Biochemist: The target is a bacterial transcriptional regulator of the Rrf2 family, and the starting design is an 83-residue minibinder.

Target: MSASSRFAVAVHILALLETNANQALSSSSIAASVNTNPVVIRRILGRLNKAGLVHTEYGADGGTRLARAAHEITLNDIYHATENCRILPLHASSPNQDCRCGRTIQPVLSSIFSSAEAAMQQVLANKSLAEVVREMQAQAKPPVVQPS

Starting binder: SRNERIKRKILSFLRYLIRRTKSPRFRQMAEEDLREVENMPDFKEQEAMEVLAEIEHDLEELPPDERNEFKKILEGLKEEIKQ

Predicted structure:
């Protein structure tokens, strides 16, 4: 399985909640901003809720809010709430064990791939949702020539 | 049209899940999916595969017998849609 856009969409959802003063947003409002399949949005919200990253309230004044302060949410928290497969999977079937290369390749690659995935998760763990929102807000403003 | 056939297949699968699941939470999610898909004006193979991928992801919360039954049907449906 390859990486999906589920993680990116989840980050988008949480950033949208943060930028709207953490007001409760409807799933249709969120789907409009992301411009994607409403089923995907609803199911991602369910996963974020299960992970304790959002609260969903039902009823006429219901909607979804952040459940934790944005500076306490890392991209790694969001990644683990939304992804359940490895980025660098090994062979689907066991290689030929009668071959020296075949019987030795997976343990070697497993170690290397685990290190690569750990490095990626470390990067994600060092970036908060609050930082993402600040960077987004900086991108939305026109460049400012620094006064001298 | 092909897109209408794909949409009908997804709706039929969702109705099947609603009827067969013993999980109230999973049933509620499938009912919400059914309403969303019925009202989507531009439902193509990409949207169908996205819906199936999200359902497949959530199958892991079901008891093994139910999960295995639904996953088998879901995999067959993926093959049909790609024709």
């Amino acid at each position: 399985m390859s990486a999906s856009s589920r993680f990116a969409v989840a980050v988008h959802i949480l950033a949208l909640l943060e930028t709207n003063a953490n007001q409760a947003l409807s799933s249709s409002s969120i789907a409009a901003s992301v411009n994607t399949n409403p089923v995907v949005i609803r199911r991602i919200l369910g996963r974020l809720n299960k992970a304790g990253l959002v609260h969903t309230e039902y009823g006429a004044d219901g909607g979804t809010r952040l459940a934790r302060a944005a500076h306490e949410i890392t991209l790694n928290d969001i990644y683990h709430a939304t992804e359940n497969c490895r980025i660098l999977p090994l062979h689907a079937s066991s290689p030929n064990q009668d071959c020296r290369c075949g019987r030795t390749i997976q343990p070697v690659l497993s170690s290397i791939f685990s290190s690569a995935e750990a490095a990626m998760q470390q990067v994600l763990a060092n970036k908060s949702l609050a930082e993402v929102v600040r960077e987004m807000q900086a991108q939305a403003k026109p460049p400012v020539v620094q006064p001298s | 049209s092909r897109n209408e056939r794909i949409k009908r297949k997804i709706l039929s699968f969702l109705r099947y899940l609603i009827r067969r699941t013993k999980s109230p939470r999973f049933r509620q999610m499938a009912e919400e999916d059914l309403r969303e898909v019925e009202n989507m004006p531009d439902f193509k193979e990409q949207e169908a595969m996205e819906v199936l991928a999200e359902i497949e992801h959530d199958l892991e919360e079901l008891p093994p017998d139910e999960r295995n039954e639904f996953k088998k049907i879901l995999e067959g449906l993926k093959e049909e849609i790609k024709q």

Where do they meet?

Structural biologist: At a mostly helical site, where the target presents Arg6, Arg42, Arg43 and Arg47, nonpolar Pro38, Val39 and Val40, and loop residue Asn37. The binder approaches with its second and third helices. All structures and binding effects here are computed, with no experimental test.

Biochemist: Does E54L/I55E make a stronger or weaker binder?

Structural biologist: Far weaker, by prediction. In the third helix, binder Glu54 forms salt bridges with target Arg6 and Arg47, which leucine cannot do, while Ile55 only grazes target Arg43. The variant has no reliable placement, so the starting design remains our reference.

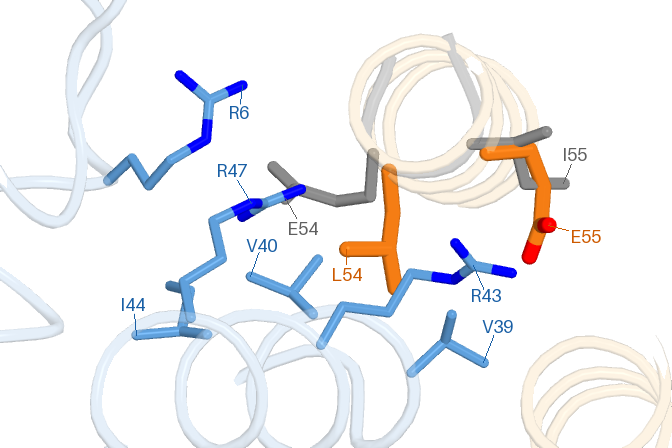
E54L/I55E is overlaid on the earlier pose near target Arg6, Arg43 and Arg47, with old side chains gray, new ones orange and target residues blue. Here and below, any dashes link polar atoms that lie close in one sampled model; only those that persist from model to model count as bonds in the text.

Biochemist: Can I order E32F/E36A without worrying about losing binding?

Structural biologist: No, predicted binding drops sharply, with no dependable pose. Both second-helix glutamates lie against target Arg42, and Glu36 forms a salt bridge with it. Removing both charges probably leaves that arginine poorly matched.

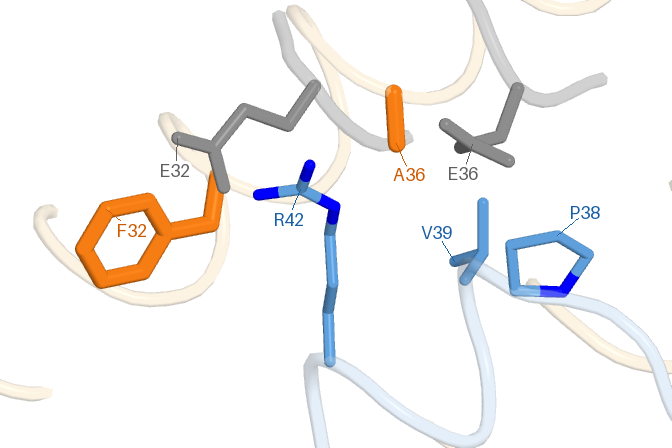
E32F/E36A is shown with target Pro38, Val39 and Arg42.

Biochemist: Should I expect M40R/E47R to boost binding?

Structural biologist: No, expect a steep decline. Binder loop residue Met40 rests on target Pro38, and third-helix Glu47 has a backbone hydrogen bond with target Asn37. The variant docks uncertainly, perhaps because the target's arginines repel added positive charge.

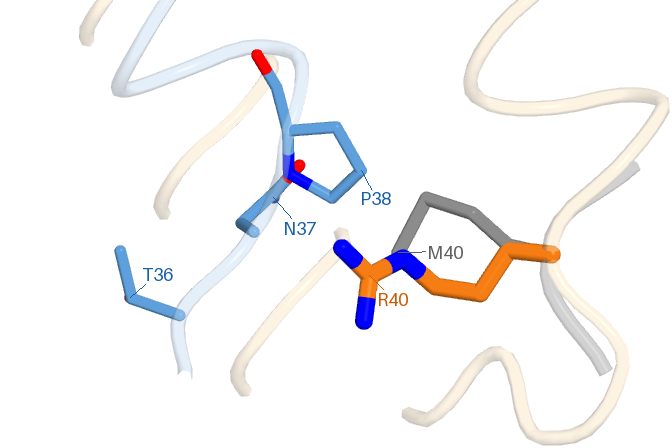
M40R is overlaid on the earlier pose beside target Asn37 and Pro38.

Biochemist: Does E32Q/E36D weaken binding?

Structural biologist: No, it is predicted to strengthen it, and becomes the reference. Binder Gln32 still touches target Arg42 and adds a hydrogen bond to it. The shorter Asp36 keeps the Arg42 salt bridge and the packing against Pro38 and Val39. One acid beside a neutral amide may suit this arginine, though either substitution could explain the gain.

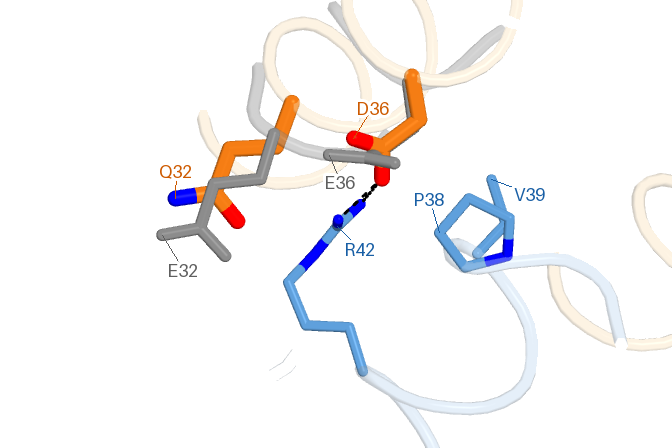
E32Q/E36D is shown beside target Pro38, Val39 and Arg42.

Biochemist: Would you keep the E47L/D58Y variant or drop it?

Structural biologist: Drop it; modeled binding suffers badly, and no convincing pose emerges. Leucine replaces the binder's glutamate at target Asn37, while tyrosine removes third-helix Asp58's salt bridge to target Arg43, plausibly a costly loss.

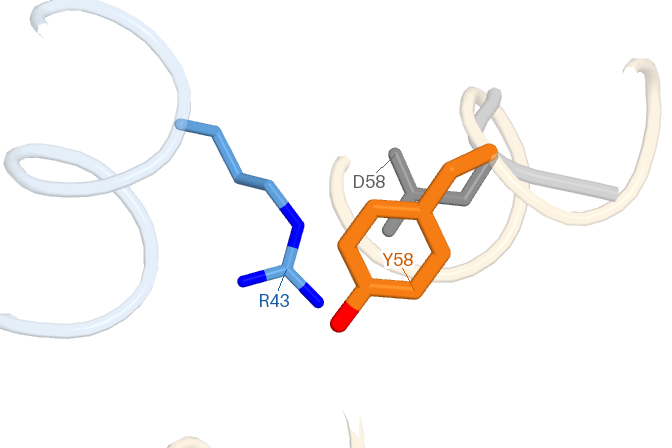
D58Y is overlaid on the earlier pose near target Arg43.

Biochemist: Would you call V37W/E54A stronger or weaker?

Structural biologist: Much weaker in the prediction, with uncertain docking. Binder Val37, in the second helix, only brushes target Val39, and tryptophan may not fit there. Alanine also gives up Glu54's salt bridges and its packing on target Val40 and Arg43.

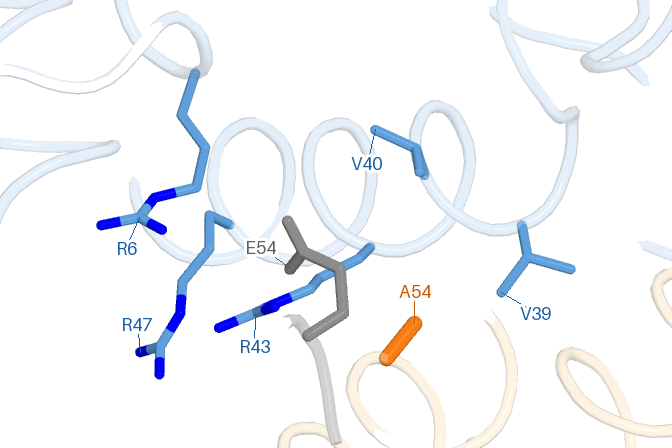
E54A is shown among target Arg6, Val40, Arg43 and Arg47.

Biochemist: Is D33W/E54D safe to order?

Structural biologist: No, binding likely falls a long way, and the pose is unresolved. Tryptophan removes binder Asp33's salt bridges to target Arg42 and Arg43. Asp54 retains the charge but may be too short to span target Arg6 and Arg47.

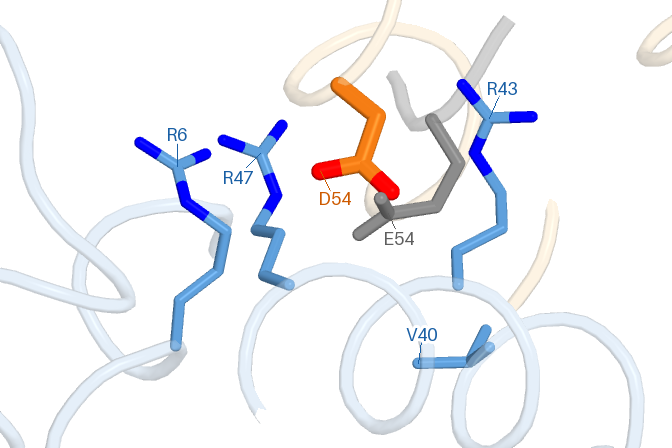
E54D is shown with target Arg6, Arg43 and Arg47.

Biochemist: Should M29Q/E47R improve binding?

Structural biologist: No, expect a large decline, without a trustworthy pose. Binder Met29, in the second helix, leans on target Arg43. E47R again reverses the charge near target Asn37, making it a suspect, although it never appears alone.

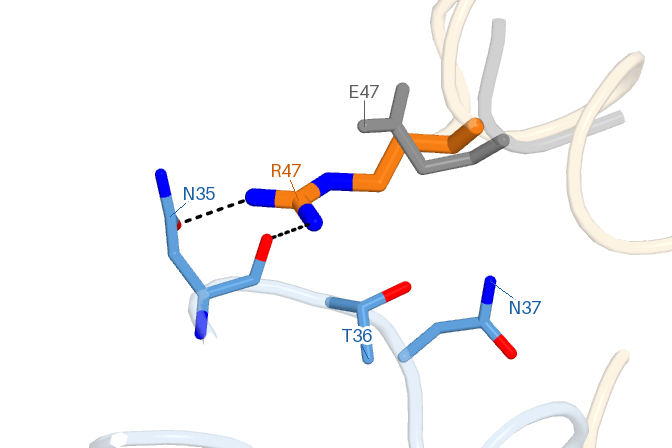
E47R is shown near target Asn35, Thr36 and Asn37.

Biochemist: Does Q32D/E47G hurt binding?

Structural biologist: Yes, severely, according to the prediction, which finds no settled placement. Aspartate shortens the binder side chain that hydrogen-bonds to target Arg42, and glycine may loosen the helix facing target Asn37.

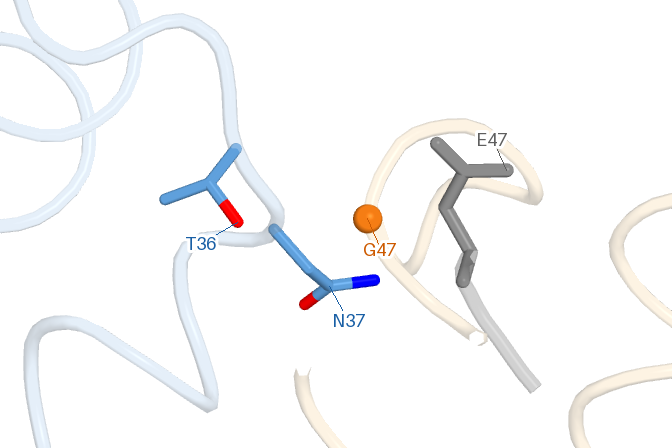
E47G is shown near target Thr36 and Asn37.

Biochemist: Keep D36F/E54D or drop it?

Structural biologist: Drop it; predicted binding is far worse and docking unreliable. Phenylalanine cannot replace binder Asp36's salt bridge to target Arg42. Shortening Glu54 again accompanies a loss, suggesting that reach matters without proving it.

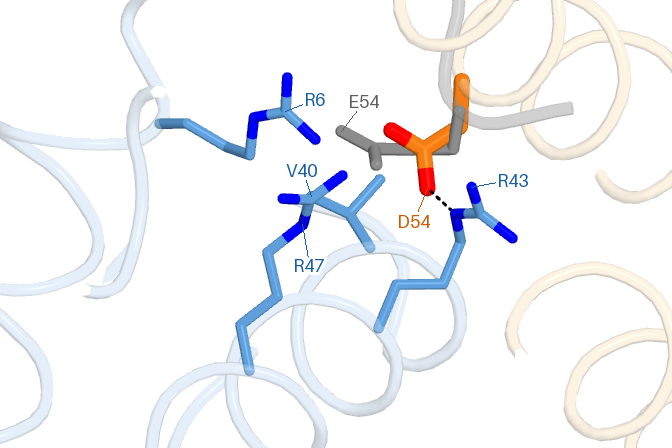
E54D is shown among target Arg6, Val40, Arg43 and Arg47.

Biochemist: With D36A/V51R, is the binder stronger or weaker?

Structural biologist: Far weaker, as modeled, with no credible pose. Alanine removes the binder's acid at target Arg42, while arginine puts a long, charged chain where third-helix Val51 makes a nonpolar contact with target Val39.

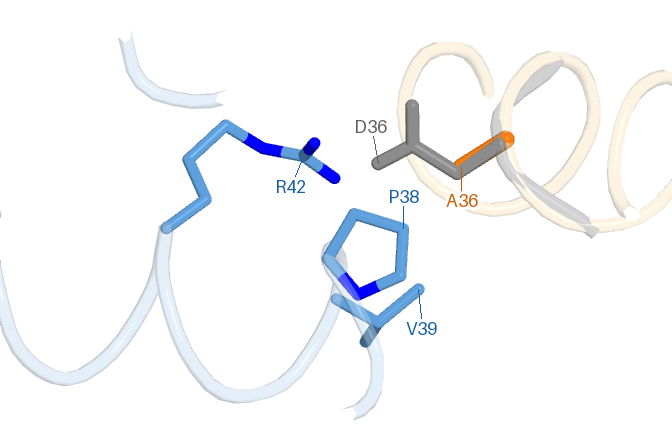
D36A is overlaid on the earlier pose beside target Pro38, Val39 and Arg42.

Biochemist: Can I order M40A/H57F without losing binding?

Structural biologist: Yes, predicted binding improves greatly, making this the reference. Third-helix His57 hydrogen-bonds to target Arg47, whereas Phe57 packs against Arg6, Arg47, Thr82, Glu83 and Asn84. Aromatic rings pair well with arginines, which may explain the gain, though Ala40 could contribute. It gives up methionine's contact with target Pro38 and just skims Asn37. Binder Glu47 now hydrogen-bonds to Asn37 through its side chain, and binder Glu50 gains a hydrogen bond to target Thr36.

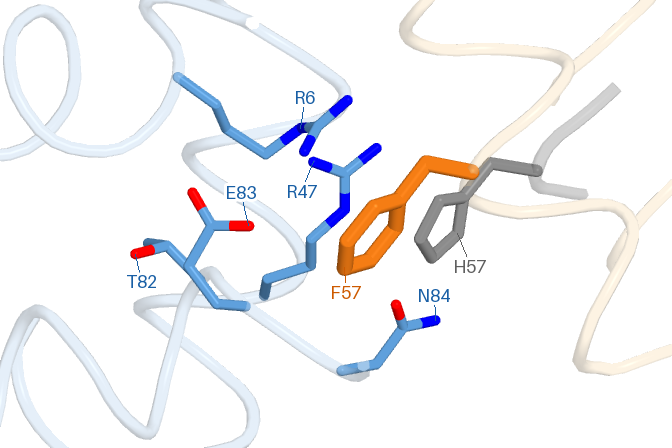
H57F is shown with target Arg6, Arg47, Thr82, Glu83 and Asn84.

Biochemist: Should I expect a boost from M29E/E47T?

Structural biologist: Yes, a boost is likely, and this becomes the reference. Binder Glu29 trades methionine's packing on target Arg43 for a salt bridge with Arg42. Thr47 loses the hydrogen bond to target Asn37 but still touches it, joined by binder loop residue Phe43. So position 47 need not be acidic, and the new salt bridge may be what helps.

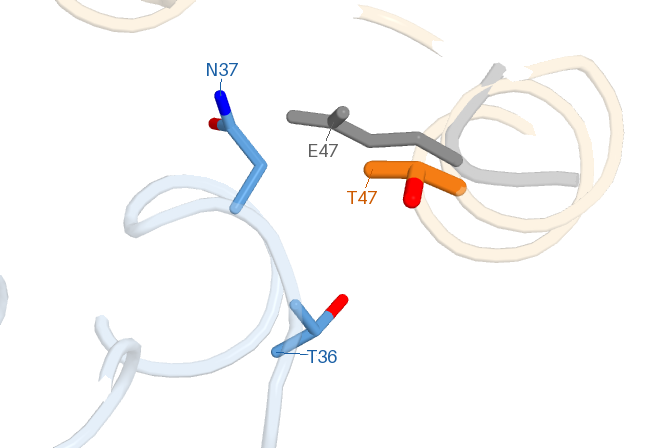
E47T is shown beside target Thr36 and Asn37.

Biochemist: Does E50I/I55V weaken binding?

Structural biologist: Yes, greatly, in the prediction. Binder Ile50 reaches target Val40 but forfeits the hydrogen bond to Thr36, and the smaller Val55 loses isoleucine's contact with target Arg43. Binder Asp36 also loses its contacts with target Asn37 and Pro38. The new nonpolar packing apparently cannot compensate.

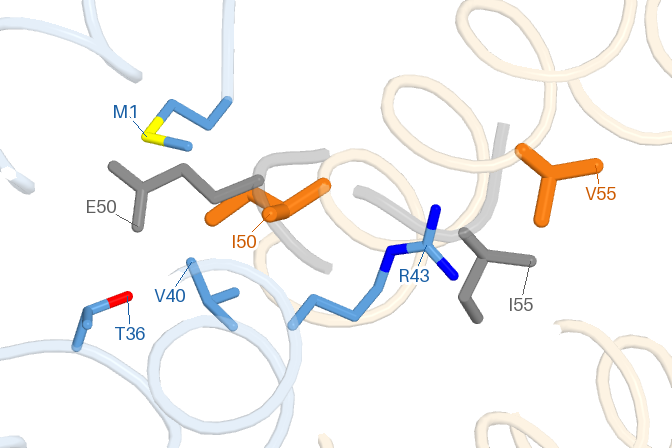
E50I/I55V is shown near target Thr36, Val40 and Arg43.

Biochemist: Would you keep E29R/A30L?

Structural biologist: Drop it; predicted binding suffers. Binder Arg29 abandons the salt bridge with target Arg42 and lies against Arg43, where like charges probably repel. Ala30 grazes target Arg43, but the larger leucine finds no lasting contact.

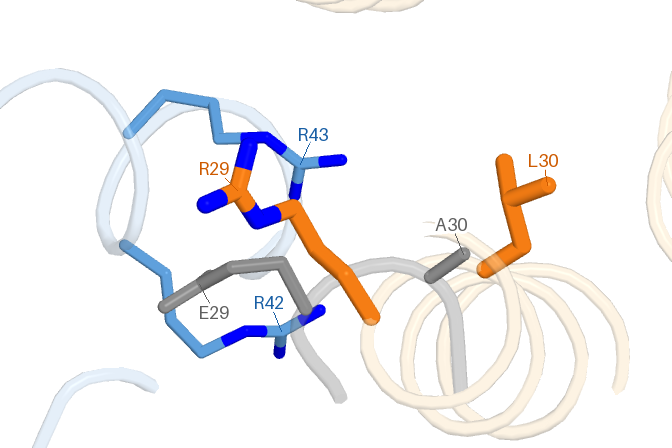
E29R/A30L is shown beside target Arg42 and Arg43.

Biochemist: Is E50N/D58E stronger or weaker?

Structural biologist: Much weaker, by prediction. Binder Asn50 only brushes target Thr36, losing the hydrogen bond. In this reference, Asp58 bridges target Arg43 and Arg47, but the longer glutamate holds only Arg47. Binder Phe43 and Thr47 also leave target Asn37. Preserving charge or polarity seems insufficient.

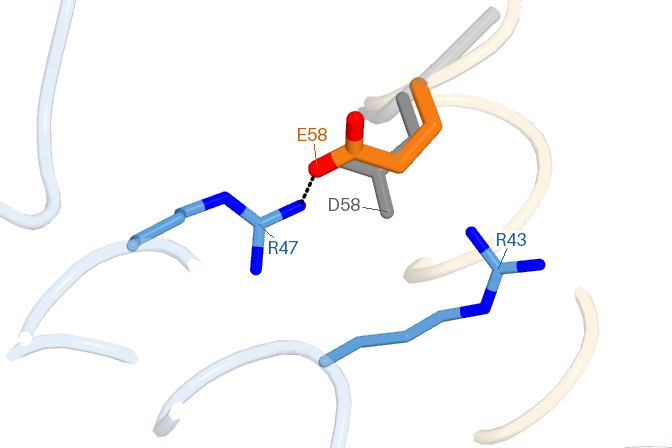
D58E is shown with target Arg43 and Arg47.

Biochemist: Can I safely order D33E/E61Q?

Structural biologist: No, binding likely drops substantially. Binder Glu33 keeps aspartate's salt bridge to target Arg43 but loses Arg42 and Val39. Farther along the third helix, neutral Gln61 gives up Glu61's salt bridge to target Lys50. Binder Glu29 and Gln32 also release target Arg42, suggesting the second helix sits less well.

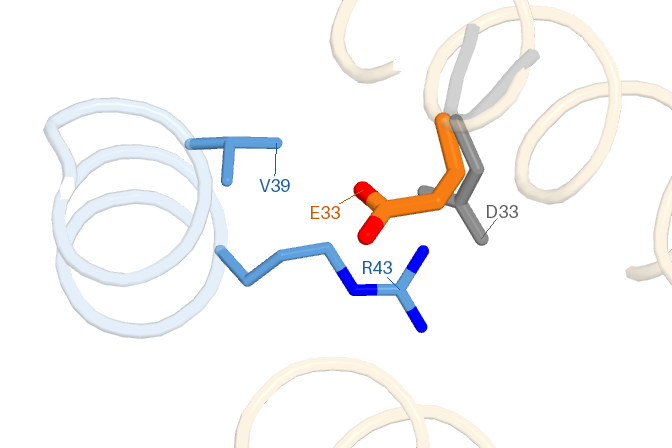
D33E is shown near target Val39 and Arg43, with the old binder overlaid on the new pose.

Biochemist: Should I expect E50R/I55R to boost binding?

Structural biologist: No, expect a steep decline, with no dependable placement. Arginines replace the binder's hydrogen-bond partner for target Thr36 and its nonpolar contact with target Arg43, probably adding repulsion as well.

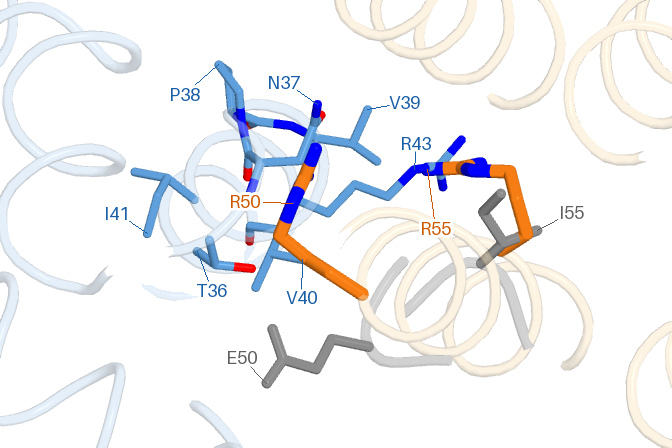
E50R/I55R is overlaid on the earlier pose near target Thr36, Val40 and Arg43.

Biochemist: Which design comes out best overall?

Structural biologist: The one carrying M29E/E32Q/E36D/M40A/E47T/H57F. It is predicted to bind far better than the start, with a confidently modeled interface.

Final binder: SRNERIKRKILSFLRYLIRRTKSPRFRQEAEQDLRDVENAPDFKEQTAMEVLAEIEFDLEELPPDERNEFKKILEGLKEEIKQ

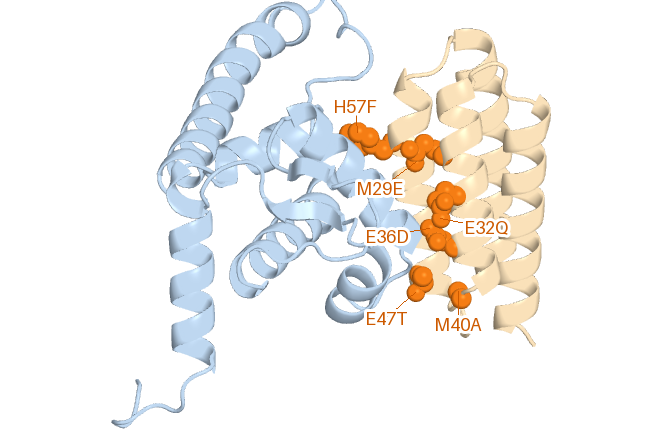
The final complex shows the target in pale blue, the binder in pale orange and the substituted side chains as orange spheres.

Biochemist: What does this target want from a binder?

Structural biologist: The predictions favor acids of suitable length facing its positive charges. Binder Glu29, Asp33 and Asp36 surround target Arg42, with neutral Gln32 alongside. Asp33 and Asp58 hold target Arg43, Glu54 spans target Arg6 and Arg47, and Glu61 meets target Lys50.

They also favor an aromatic ring at binder position 57, nonpolar Val51 and Ile55 against target Val39 and Arg43, and Glu50 hydrogen-bonding to target Thr36. Small Ala40 and Thr47 are accommodated near target Asn37.

They disfavor adding arginines, replacing the bridging acids with nonpolar residues, lengthening Asp33 or Asp58, and shortening Glu54. Because substitutions always come in pairs, each single-position preference remains an inference.